# Designing an antibody Fv against Defective in cullin neddylation protein

The target was Defective in cullin neddylation protein from Torulaspora globosa, possibly a single domain of it: MEVTYPEELLALYDRYANKELDRIDIDGLIRLIRDLEYKLEDLVTISLAKIMHCSKLAEGISKDTFLSTWYMQGCSTIAQMRHVLEDLDIRLQTDLDYLAEIYKYAFDLAVDSNTRNLDLDTAIEYWRLFFQPQYSVHVDEKLMSSWLRFLRESGKQNVTRDTWQMLLEFFKRFPSLEAVKENYNEEDAWPYIIDEFYEYLQVESLI

The starting Fv, numbered sequentially along each chain, was: VH: QVQLQQPGAELVKPGASVKLSCKASGYTFTDYDMHWVKQRPGHGLEWIGEIDPKDGKTNYNEKIQKKATLTADKSSSTAFMQLSSLTSEDSAVYYCARDIRGRVLGVWGAGTTVTVSS VL: DILLTQSPAILSVSPGERVSFSCRASQSVFILLHWYQQRTNGSPRLLIKYASLRLSGIPSRFSGSGSGTDFTLSINSVESEDIANYYCQQDDSKTLTFGSGTKLEIK

Predicted starting complex, target first:
């Protein structure tokens, strides 16, 4: 089955493609994000990577995937693509299940394929993006800063997938220090590092 | 294969102007932005600006006094930087560098040493 | 503009030793930090892009790490050909900024 893509869409591919590889690499993706008038650190750029089926930033996007993705969205211009991202950003703000989907995907996108763990500095940057007040799960600043201080003082260098995923559930359940104090139950099945964080909060008299 | 050719040296008098060239080969000149970087001994690398050879659109480092004007000639695959009102502080090596489409400087010329002396 | 502070200014190590170069940004640059090598009388050469992505043809002894404000370039076993200045560079969408550099010397 052959599809004739609009010339405008083919021209956009050509603008972002690595000519030697005939695919869009990480350099092309960043150029696209900037032309869409977003920053790499905007959370919706992770949504963009997901709809284009990006498995790893280093591998980029195939020509066929780029063209088919935007053709199916009815997009041939940057302005049209920007409207798609505006809608995805609204979903990040209003749809908790969608935010959770993007959160899980972000780990897979950023994890080192050799170690299967996420570098702590990278995890911290992503947590700051995901848990901002405008999004579906937001976390009180004192709780977030306490979590980050705990991790840095503990000497951890990496974040496991289990910790990553369970942290979202923890913050959904306990978005503030007060909520942790009142409702945390050590009998629940939390990862050990979350129990250690709870003990840290008690020792530091934050709860 | 990808090369950026720059003249080795330019000697100019204070107050004068100089036009530095950067001839590209081994790739499609209009597909990548061209950047210019100044290096004085002891001062490290200082980004001057960039030009898109396709349409001539420029972006300059606003934090430094503007002394540079960037142009590009598609027909000769050559980028140019004109430096005006030269002083001794403009004595430096000036590099052209092609980005890799993400404002990361993947290919560098050998640099032109500009010496401003009376 | 974002300031990049590289430390120390000079690293002196013996051949075969592991060495690490530090670059600290005045505000978060996420992963938009790149590393260059410049040998005496040479042009800068791109080693690492986006904090950790090594360019084709760069020896595997070079690696990069970090995100946000603190970045590290490492050479796990220094060779004599690694004598050079090393610069970090950031891109905040408007201005490219380079760090002041770290000179690597071999004892």
């Amino acid at each position: 089955m052959e599809v004739t893509y609009p010339e405008e869409l083919l021209a956009l591919y050509d603008r972002y493609a690595n000519k030697e590889l005939d695919r869009i690499d990480i350099d092309g993706l960043i150029r696209l994000i900037r032309d869409l008038e977003y920053k790499l650190e905007d959370l919706v750029t992770i949504s963009l990577a997901k709809i284009m089926h990006c498995s790893k930033l280093a591998e980029g996007i195939s020509k066929d995937t780029f063209l088919s993705t935007w053709y199916m969205q009815g997009c041939s211009t940057i302005a049209q693509m920007r409207h798609v991202l505006e809608d995805l950003d609204i979903r990040l703000q209003t749809d908790l299940d969608y935010l959770a989907e993007i959160y899980k995907y972000a780990f897979d996108l950023a994890v080192d394929s050799n170690t299967r763990n996420l570098d702590l500095d990278t995890a911290i940057e992503y947590w700051r993006l995901f848990f901002q007040p405008q999004y579906s799960v937001h976390v009180d600043e004192k709780l977030m800063s306490s979590w980050l201080r705990f991790l840095r003082e503990s000497g951890k260098q990496n974040v496991t997938r289990d910790t990553w995923q369970m942290l979202l559930e923890f913050f959904k359940r306990f978005p503030s220090l007060e909520a942790v104090k009142e409702n945390y139950n050590e009998e629940d099945a939390w990862p050990y590092i979350i129990d250690e964080f709870y003990e840290y909060l008690q020792v530091e008299s934050l709860i | 294969q990808v090369q950026l050719q720059q003249p080795g040296a330019e000697l100019v008098k204070p107050g004068a102007s100089v036009k530095l060239s950067c001839k590209a080969s081994g790739y499609t000149f209009t597909d990548y932005d061209m950047h210019w970087v100044k290096q004085r001994p002891g001062h490290g690398l200082e980004w001057i600006g960039e030009i898109d050879p396709k349409d001539g659109k420029t972006n300059y480092n606003e934090k430094i006094q503007k002394k540079a004007t960037l142009t590009a000639d598609k027909s000769s695959s050559t980028a140019f930087m004109q430096l005006s009102s030269l002083t001794s502080e403009d004595s430096a090596v000036y590099y052209c560098a092609r980005d890799i489409r993400g404002r990361v400087l993947g290919v560098w010329g050998a640099g032109t040493t500009v010496t401003v002396s009376s | 503009d974002i300031l990049l502070t590289q430390s120390p200014a000079i690293l002196s190590v013996s051949p075969g030793e592991r060495v690490s170069f530090s670059c600290r940004a005045s505000q978060s640059v996420f992963i938009l930090l790149h590393w260059y090598q410049q040998r005496t009388n040479g042009s800068p050469r791109l080693l690492i892009k986006y904090a950790s992505l090594r360019l084709s043809g760069i020896p595997s002894r070079f690696s990069g790490s970090g995100s946000g404000t603190d970045f590290t370039l490492s050479i796990n076993s220094v060779e004599s050909e690694d004598i050079a200045n090393y610069y970090c560079q950031q891109d905040d969408s408007k201005t490219l900024t380079f760090g002041s550099g770290t000179k690597l010397e071999i004892k």

All structures and binding effects described here were predicted by a model, and none was measured in an experiment.

Design 1. Light-chain Y50N changed a CDR-L2 tyrosine that lay against target Ile26, Asp27 and Ile30 and hydrogen-bonded to Asp27. This design was far less likely to bind, by the model, and the starting Fv remained the incumbent. No reliable bound structure emerged. Asparagine can form hydrogen bonds, but it probably could not replace the broad ring that covered the two isoleucines.

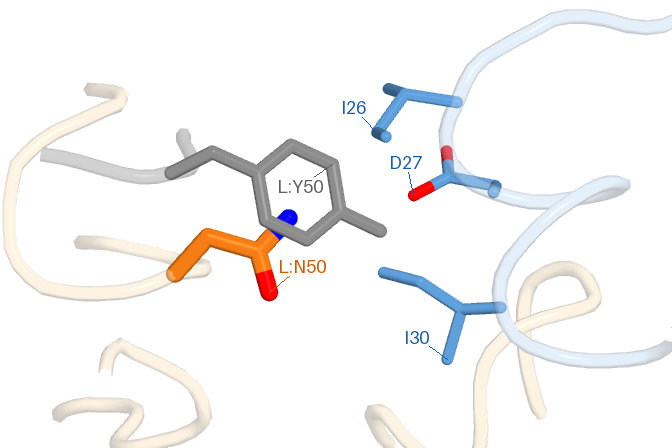
Light-chain Y50N is shown with target Ile26, Asp27 and Ile30, with the old side chain gray, the new one orange and target residues blue. Throughout, dashed lines are the polar contacts of just the one model drawn; the text follows the consensus of the predictions, so the two can differ.

Design 2. Heavy-chain I100R was paired with light-chain S28R. Ile100, in CDR-H3, had rested against target Asp27, while Ser28, in CDR-L1, had hydrogen-bonded to target Glu125. Predicted binding was about the same, so the incumbent stayed. Arg100 formed a salt bridge with target Asp25 and hydrogen bonds to the backbone of Tyr16 and Ala17. Arg28 paired with Glu125 but also lay against target Arg128. Repulsion there, and the cost of ordering long side chains, may have offset the new bonds.

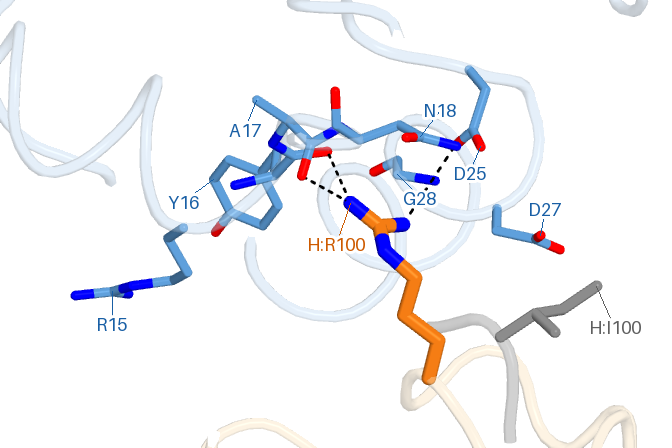
Heavy-chain I100R is shown with nearby target residues, including Tyr16, Ala17, Asp25 and Asp27.

Design 3. Light-chain L53D/D91E altered a CDR-L2 leucine that touched target Ile26 and a CDR-L3 aspartate that formed a salt bridge with target Arg34. The pair was computed to be unfavorable and was dropped. Glu91 preserved the bridge, whereas Asp53 made no lasting contact. Trading a hydrophobic contact for a charge was the likelier cause, although neither change was tested alone.

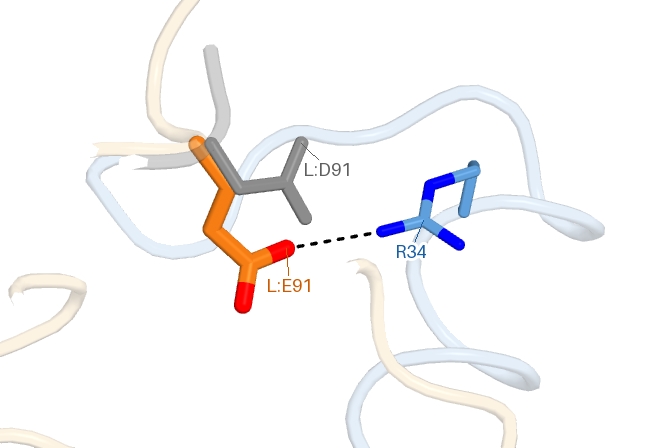
Light-chain D91E is shown with target Arg34.

Design 4. Light-chain L32V shortened a CDR-L1 side chain that sat against target Leu40. The model found it about as likely to bind as the incumbent, and it was not kept. Val32 only grazed target Arg34 and Leu40. Light-chain Phe30 and Ile31 also covered Leu40, which may explain why a looser fit was tolerated.

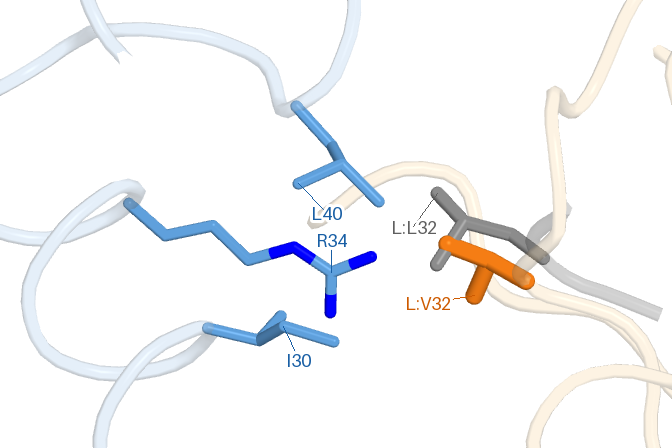
Light-chain L32V is shown with target Ile30, Arg34 and Leu40.

Design 5. Light-chain F30I/Y50T replaced two aromatic residues. Phe30 had nestled against target Leu40, Glu125, Tyr126 and Leu129, and Tyr50 had covered Ile26, Asp27 and Ile30. The result was a much poorer predicted binder and was discarded. The model could not place it on the target with confidence. Smaller, branched side chains probably left both hydrophobic patches poorly covered. Since losing the ring at position 50 had been enough in design 1, the separate cost of F30I remained unknown.

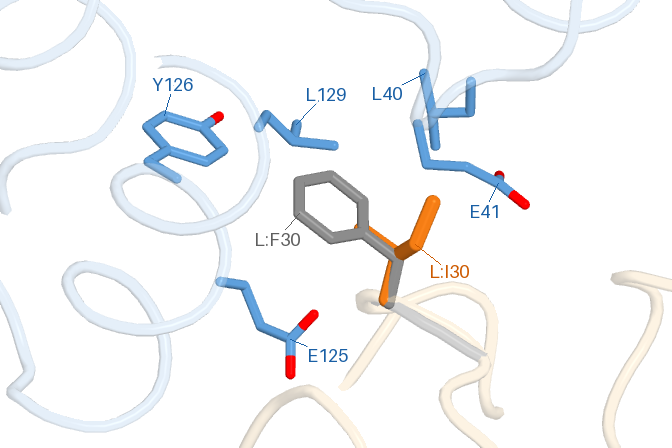
Light-chain F30I is overlaid on the incumbent's pose, with target Leu40, Glu41, Glu125, Tyr126 and Leu129.

Design 6. Heavy-chain I100K and light-chain L53N changed the residues that touched target Asp27 and Ile26, respectively. This design was expected to be a far weaker binder, and the incumbent stood. There was no trustworthy pose to inspect. Position 100 had accepted a positive charge in design 2, whereas a polar residue at 53 had also featured in design 3. That cast suspicion on the loss of Leu53, without clearing the lysine.

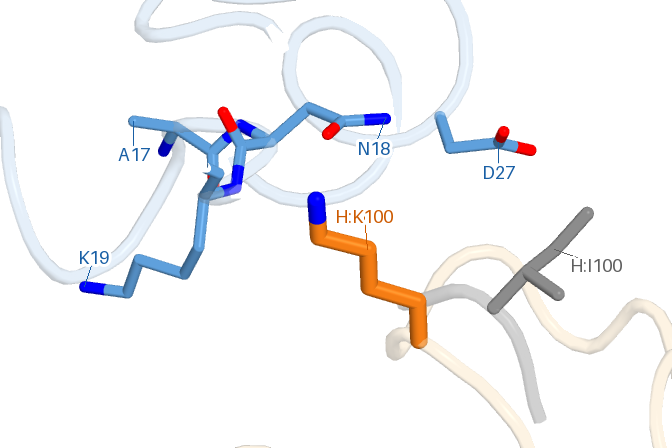
Heavy-chain I100K is overlaid on the incumbent's pose, with target Ala17, Asn18, Lys19 and Asp27.

Design 7. Light-chain L55V changed a CDR-L2 residue that had no persistent contact with the target. The design was more likely to bind, by the model, and became the incumbent. Val55 made no steady contact either, and a hydrogen bond from light-chain Ser93 to target Arg34 disappeared. The contacts did not explain the gain, though an indirect effect on the loop was possible.

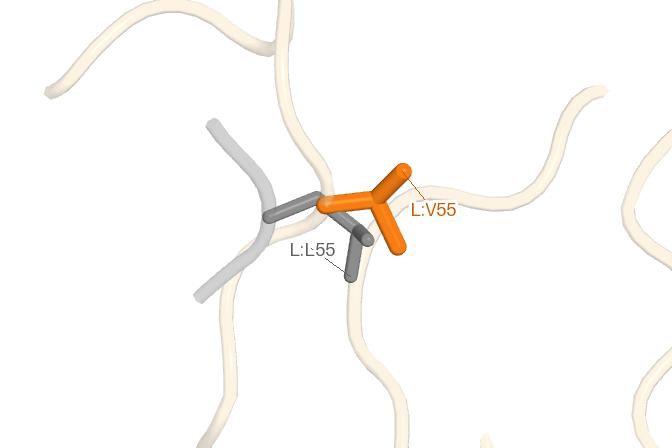
Light-chain L55V is shown, with no target residue near enough to draw.

Design 8. Light-chain Y50F removed the hydroxyl from the tyrosine that covered target Ile26 and Ile30 and hydrogen-bonded to Asp27. The change was computed to be roughly neutral, and tyrosine was retained. Phe50 lost the bond to Asp27 but still lay on both isoleucines. Alongside the asparagine and threonine designs, this suggested that the ring mattered much more than the hydrogen bond.

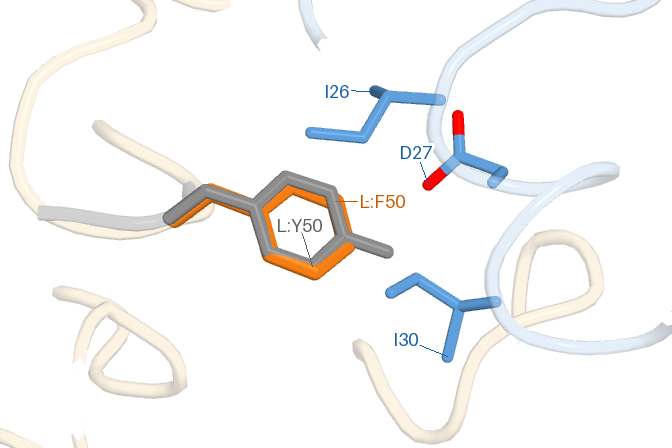
Light-chain Y50F is shown with target Ile26, Asp27 and Ile30.

Design 9. Heavy-chain D33N/I100T changed a CDR-H1 aspartate that formed a salt bridge with target Arg31 and the isoleucine resting on target Asp27. This was a better predicted binder, and both changes were carried forward. Thr100 hydrogen-bonded to Asp27, while Asn33 had no steady partner in this structure. Elsewhere, heavy-chain Arg101 gained a bond to the backbone of target Asp14, and light-chain Leu32 reached target Ile30. A small hydroxyl-bearing side chain plausibly suited the carboxylate better than a hydrocarbon did, but the credit belonged to the pair.

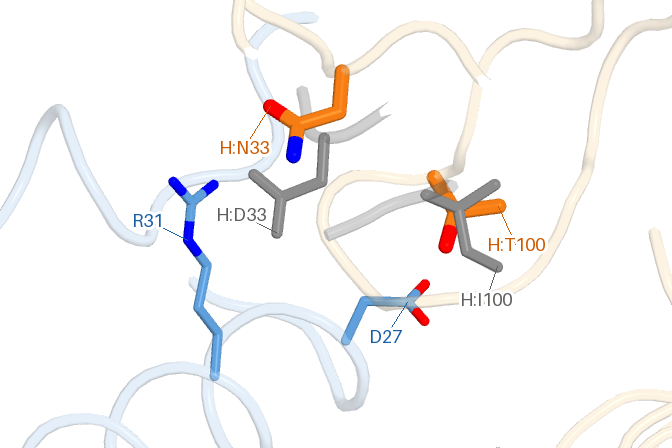
Heavy-chain D33N/I100T is shown with target Asp27 and Arg31.

Design 10. Heavy-chain R101N was combined with light-chain I31T. Arg101, in CDR-H3, had hydrogen-bonded to the backbone of target Asp14, Arg15 and Ala17, despite lying near the positive Lys19 and Arg31. Light-chain Ile31 had leaned on target Leu40. The combination was computed to be strongly unfavorable and was set aside. Asn101 bonded to target Arg31 and the Tyr16 backbone and touched Asp27, but Thr31 only brushed Leu40, and light-chain Leu32 lost Ile30. Either the arginine's reach to the backbone or the hydrophobic cover on Leu40 could have been the costly loss.

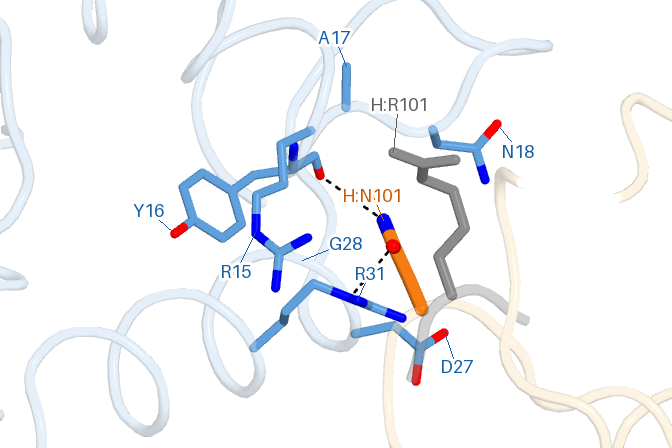
Heavy-chain R101N is shown with nearby target residues, including Arg15, Tyr16, Ala17, Asp27 and Arg31.

Design 11. Heavy-chain G102A came with light-chain D92H. Gly102, in CDR-H3, had made only glancing contact with target Asp27. Asp92, in CDR-L3, had formed a salt bridge with target Lys39 while sitting near the like-charged Glu41. Expected binding strength was essentially unchanged, and neither change was adopted. Ala102 pressed against Asp27, and His92 lay against Glu41 and hydrogen-bonded to it. Relief from repulsion may have balanced the lost salt bridge.

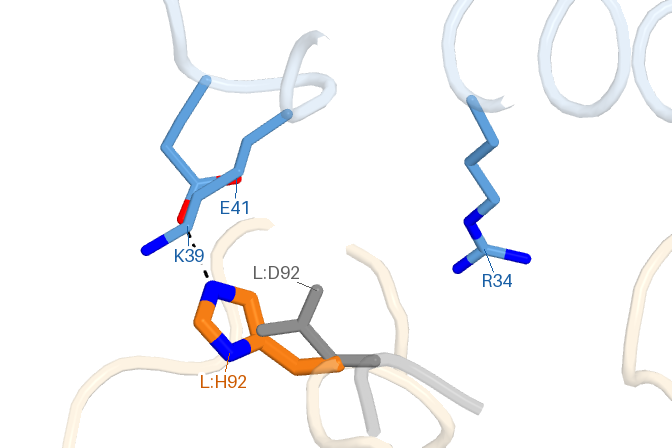
Light-chain D92H is shown with target Arg34, Lys39 and Glu41.

Design 12. Light-chain D92N alone neutralized the aspartate between target Lys39 and Glu41. It was neither a better nor a poorer predicted binder, so Asp92 stayed. Like histidine, asparagine gave up Lys39 and hydrogen-bonded to Glu41. With opposite charges so close together, this site seemed to accept either partner.

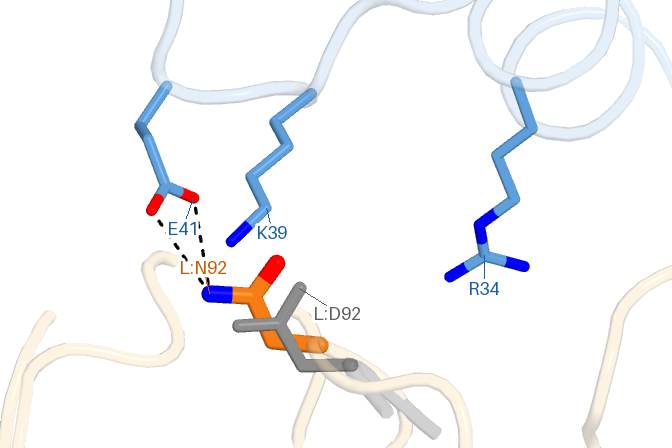
Light-chain D92N is shown with target Arg34, Lys39 and Glu41.

Design 13. Light-chain R54S/K94E removed positive charges from CDR-L2 and CDR-L3, at positions with no lasting target contact. The design was expected to be a stronger binder and became the incumbent. Ser54 still made no contact, and Glu94 only grazed target Arg34. That arginine switched its salt bridge from light-chain Asp91 to heavy-chain Glu50, while heavy-chain Asp31 gained a salt bridge to target Lys19 and a backbone hydrogen bond to target Arg31. A more negative binder may have suited these basic residues, though the two changes were not separated.

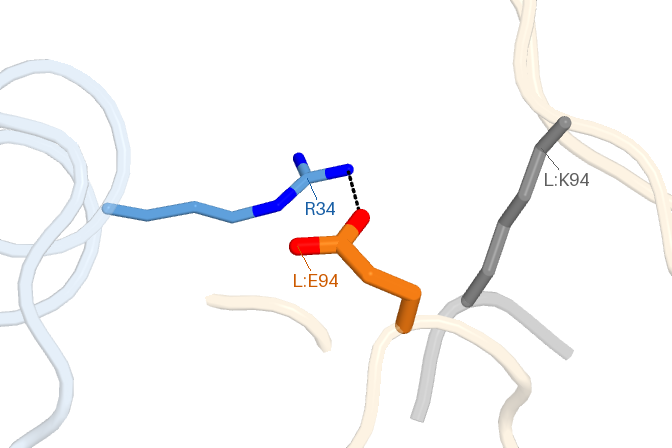
Light-chain K94E is shown with target Arg34.

Design 14. Heavy-chain D31E/N59Q lengthened two side chains by one carbon each. Asp31, in CDR-H1, had held target Lys19 and Arg31 as just described, and Asn59, in CDR-H2, had skimmed target Arg34. By the model, binding was about equally likely, and the incumbent remained. Glu31 kept the backbone bond but lost the salt bridge, and Gln59 had no steady contact. The bridge to Lys19 apparently contributed little.

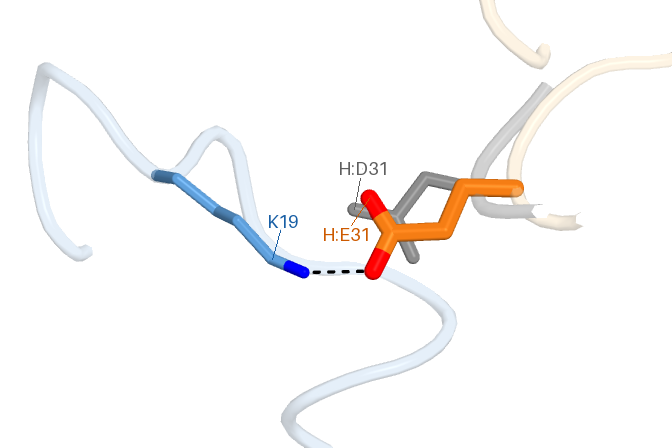
Heavy-chain D31E is shown with target Lys19.

The best overall was design 13, which carried heavy-chain D33N/I100T and light-chain R54S/L55V/K94E. It was a far better predicted binder than the starting Fv, with a confidently modelled interface.

Its sequence was: VH: QVQLQQPGAELVKPGASVKLSCKASGYTFTDYNMHWVKQRPGHGLEWIGEIDPKDGKTNYNEKIQKKATLTADKSSSTAFMQLSSLTSEDSAVYYCARDTRGRVLGVWGAGTTVTVSS VL: DILLTQSPAILSVSPGERVSFSCRASQSVFILLHWYQQRTNGSPRLLIKYASLSVSGIPSRFSGSGSGTDFTLSINSVESEDIANYYCQQDDSETLTFGSGTKLEIK

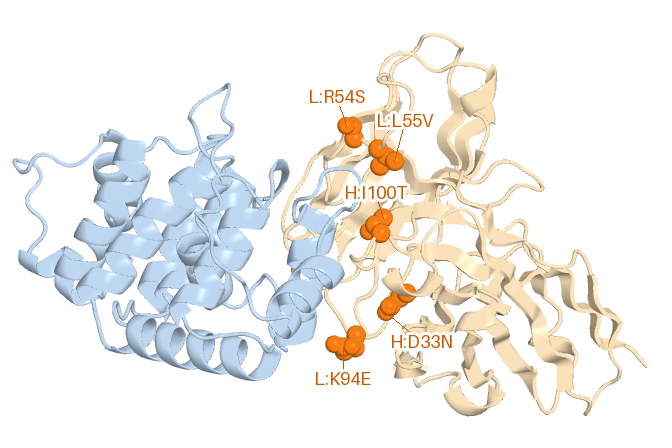
The final complex is shown with the target pale blue, the binder pale orange and the side chains that differ from the start as orange spheres.

The predictions favored hydrophobic light-chain cover on two patches of this target. At Ile26 and Ile30, the clearest need was an aromatic ring at light-chain 50, either tyrosine or phenylalanine, probably supported by leucine at 53. Around target Leu40 and Tyr126, the best design retained light-chain Phe30, Ile31 and Leu32, although valine was tolerated at 32.

Beside these patches, the predictions favored polar partners. Target Asp27 was met by heavy-chain Thr100 and light-chain Lys49, and heavy-chain Arg101 reached Asp25 and the Tyr16 backbone. The basic target residues Arg15, Arg31 and Arg34 were met by heavy-chain Asp52 and Glu50, with Asn33 hydrogen-bonding to Arg31 in the final structure. Light-chain Val55 and the Ser54/Glu94 pair were also favored, despite little direct contact.

The changes to avoid, by the model, were small polar residues at light-chain 50 and, on evidence from paired changes only, polar residues at light-chain 53 or the joint loss of heavy-chain Arg101 and light-chain Ile31. Adding or swapping salt bridges and hydrogen bonds at light-chain 28 and 92 brought no predicted gain in the designs tried.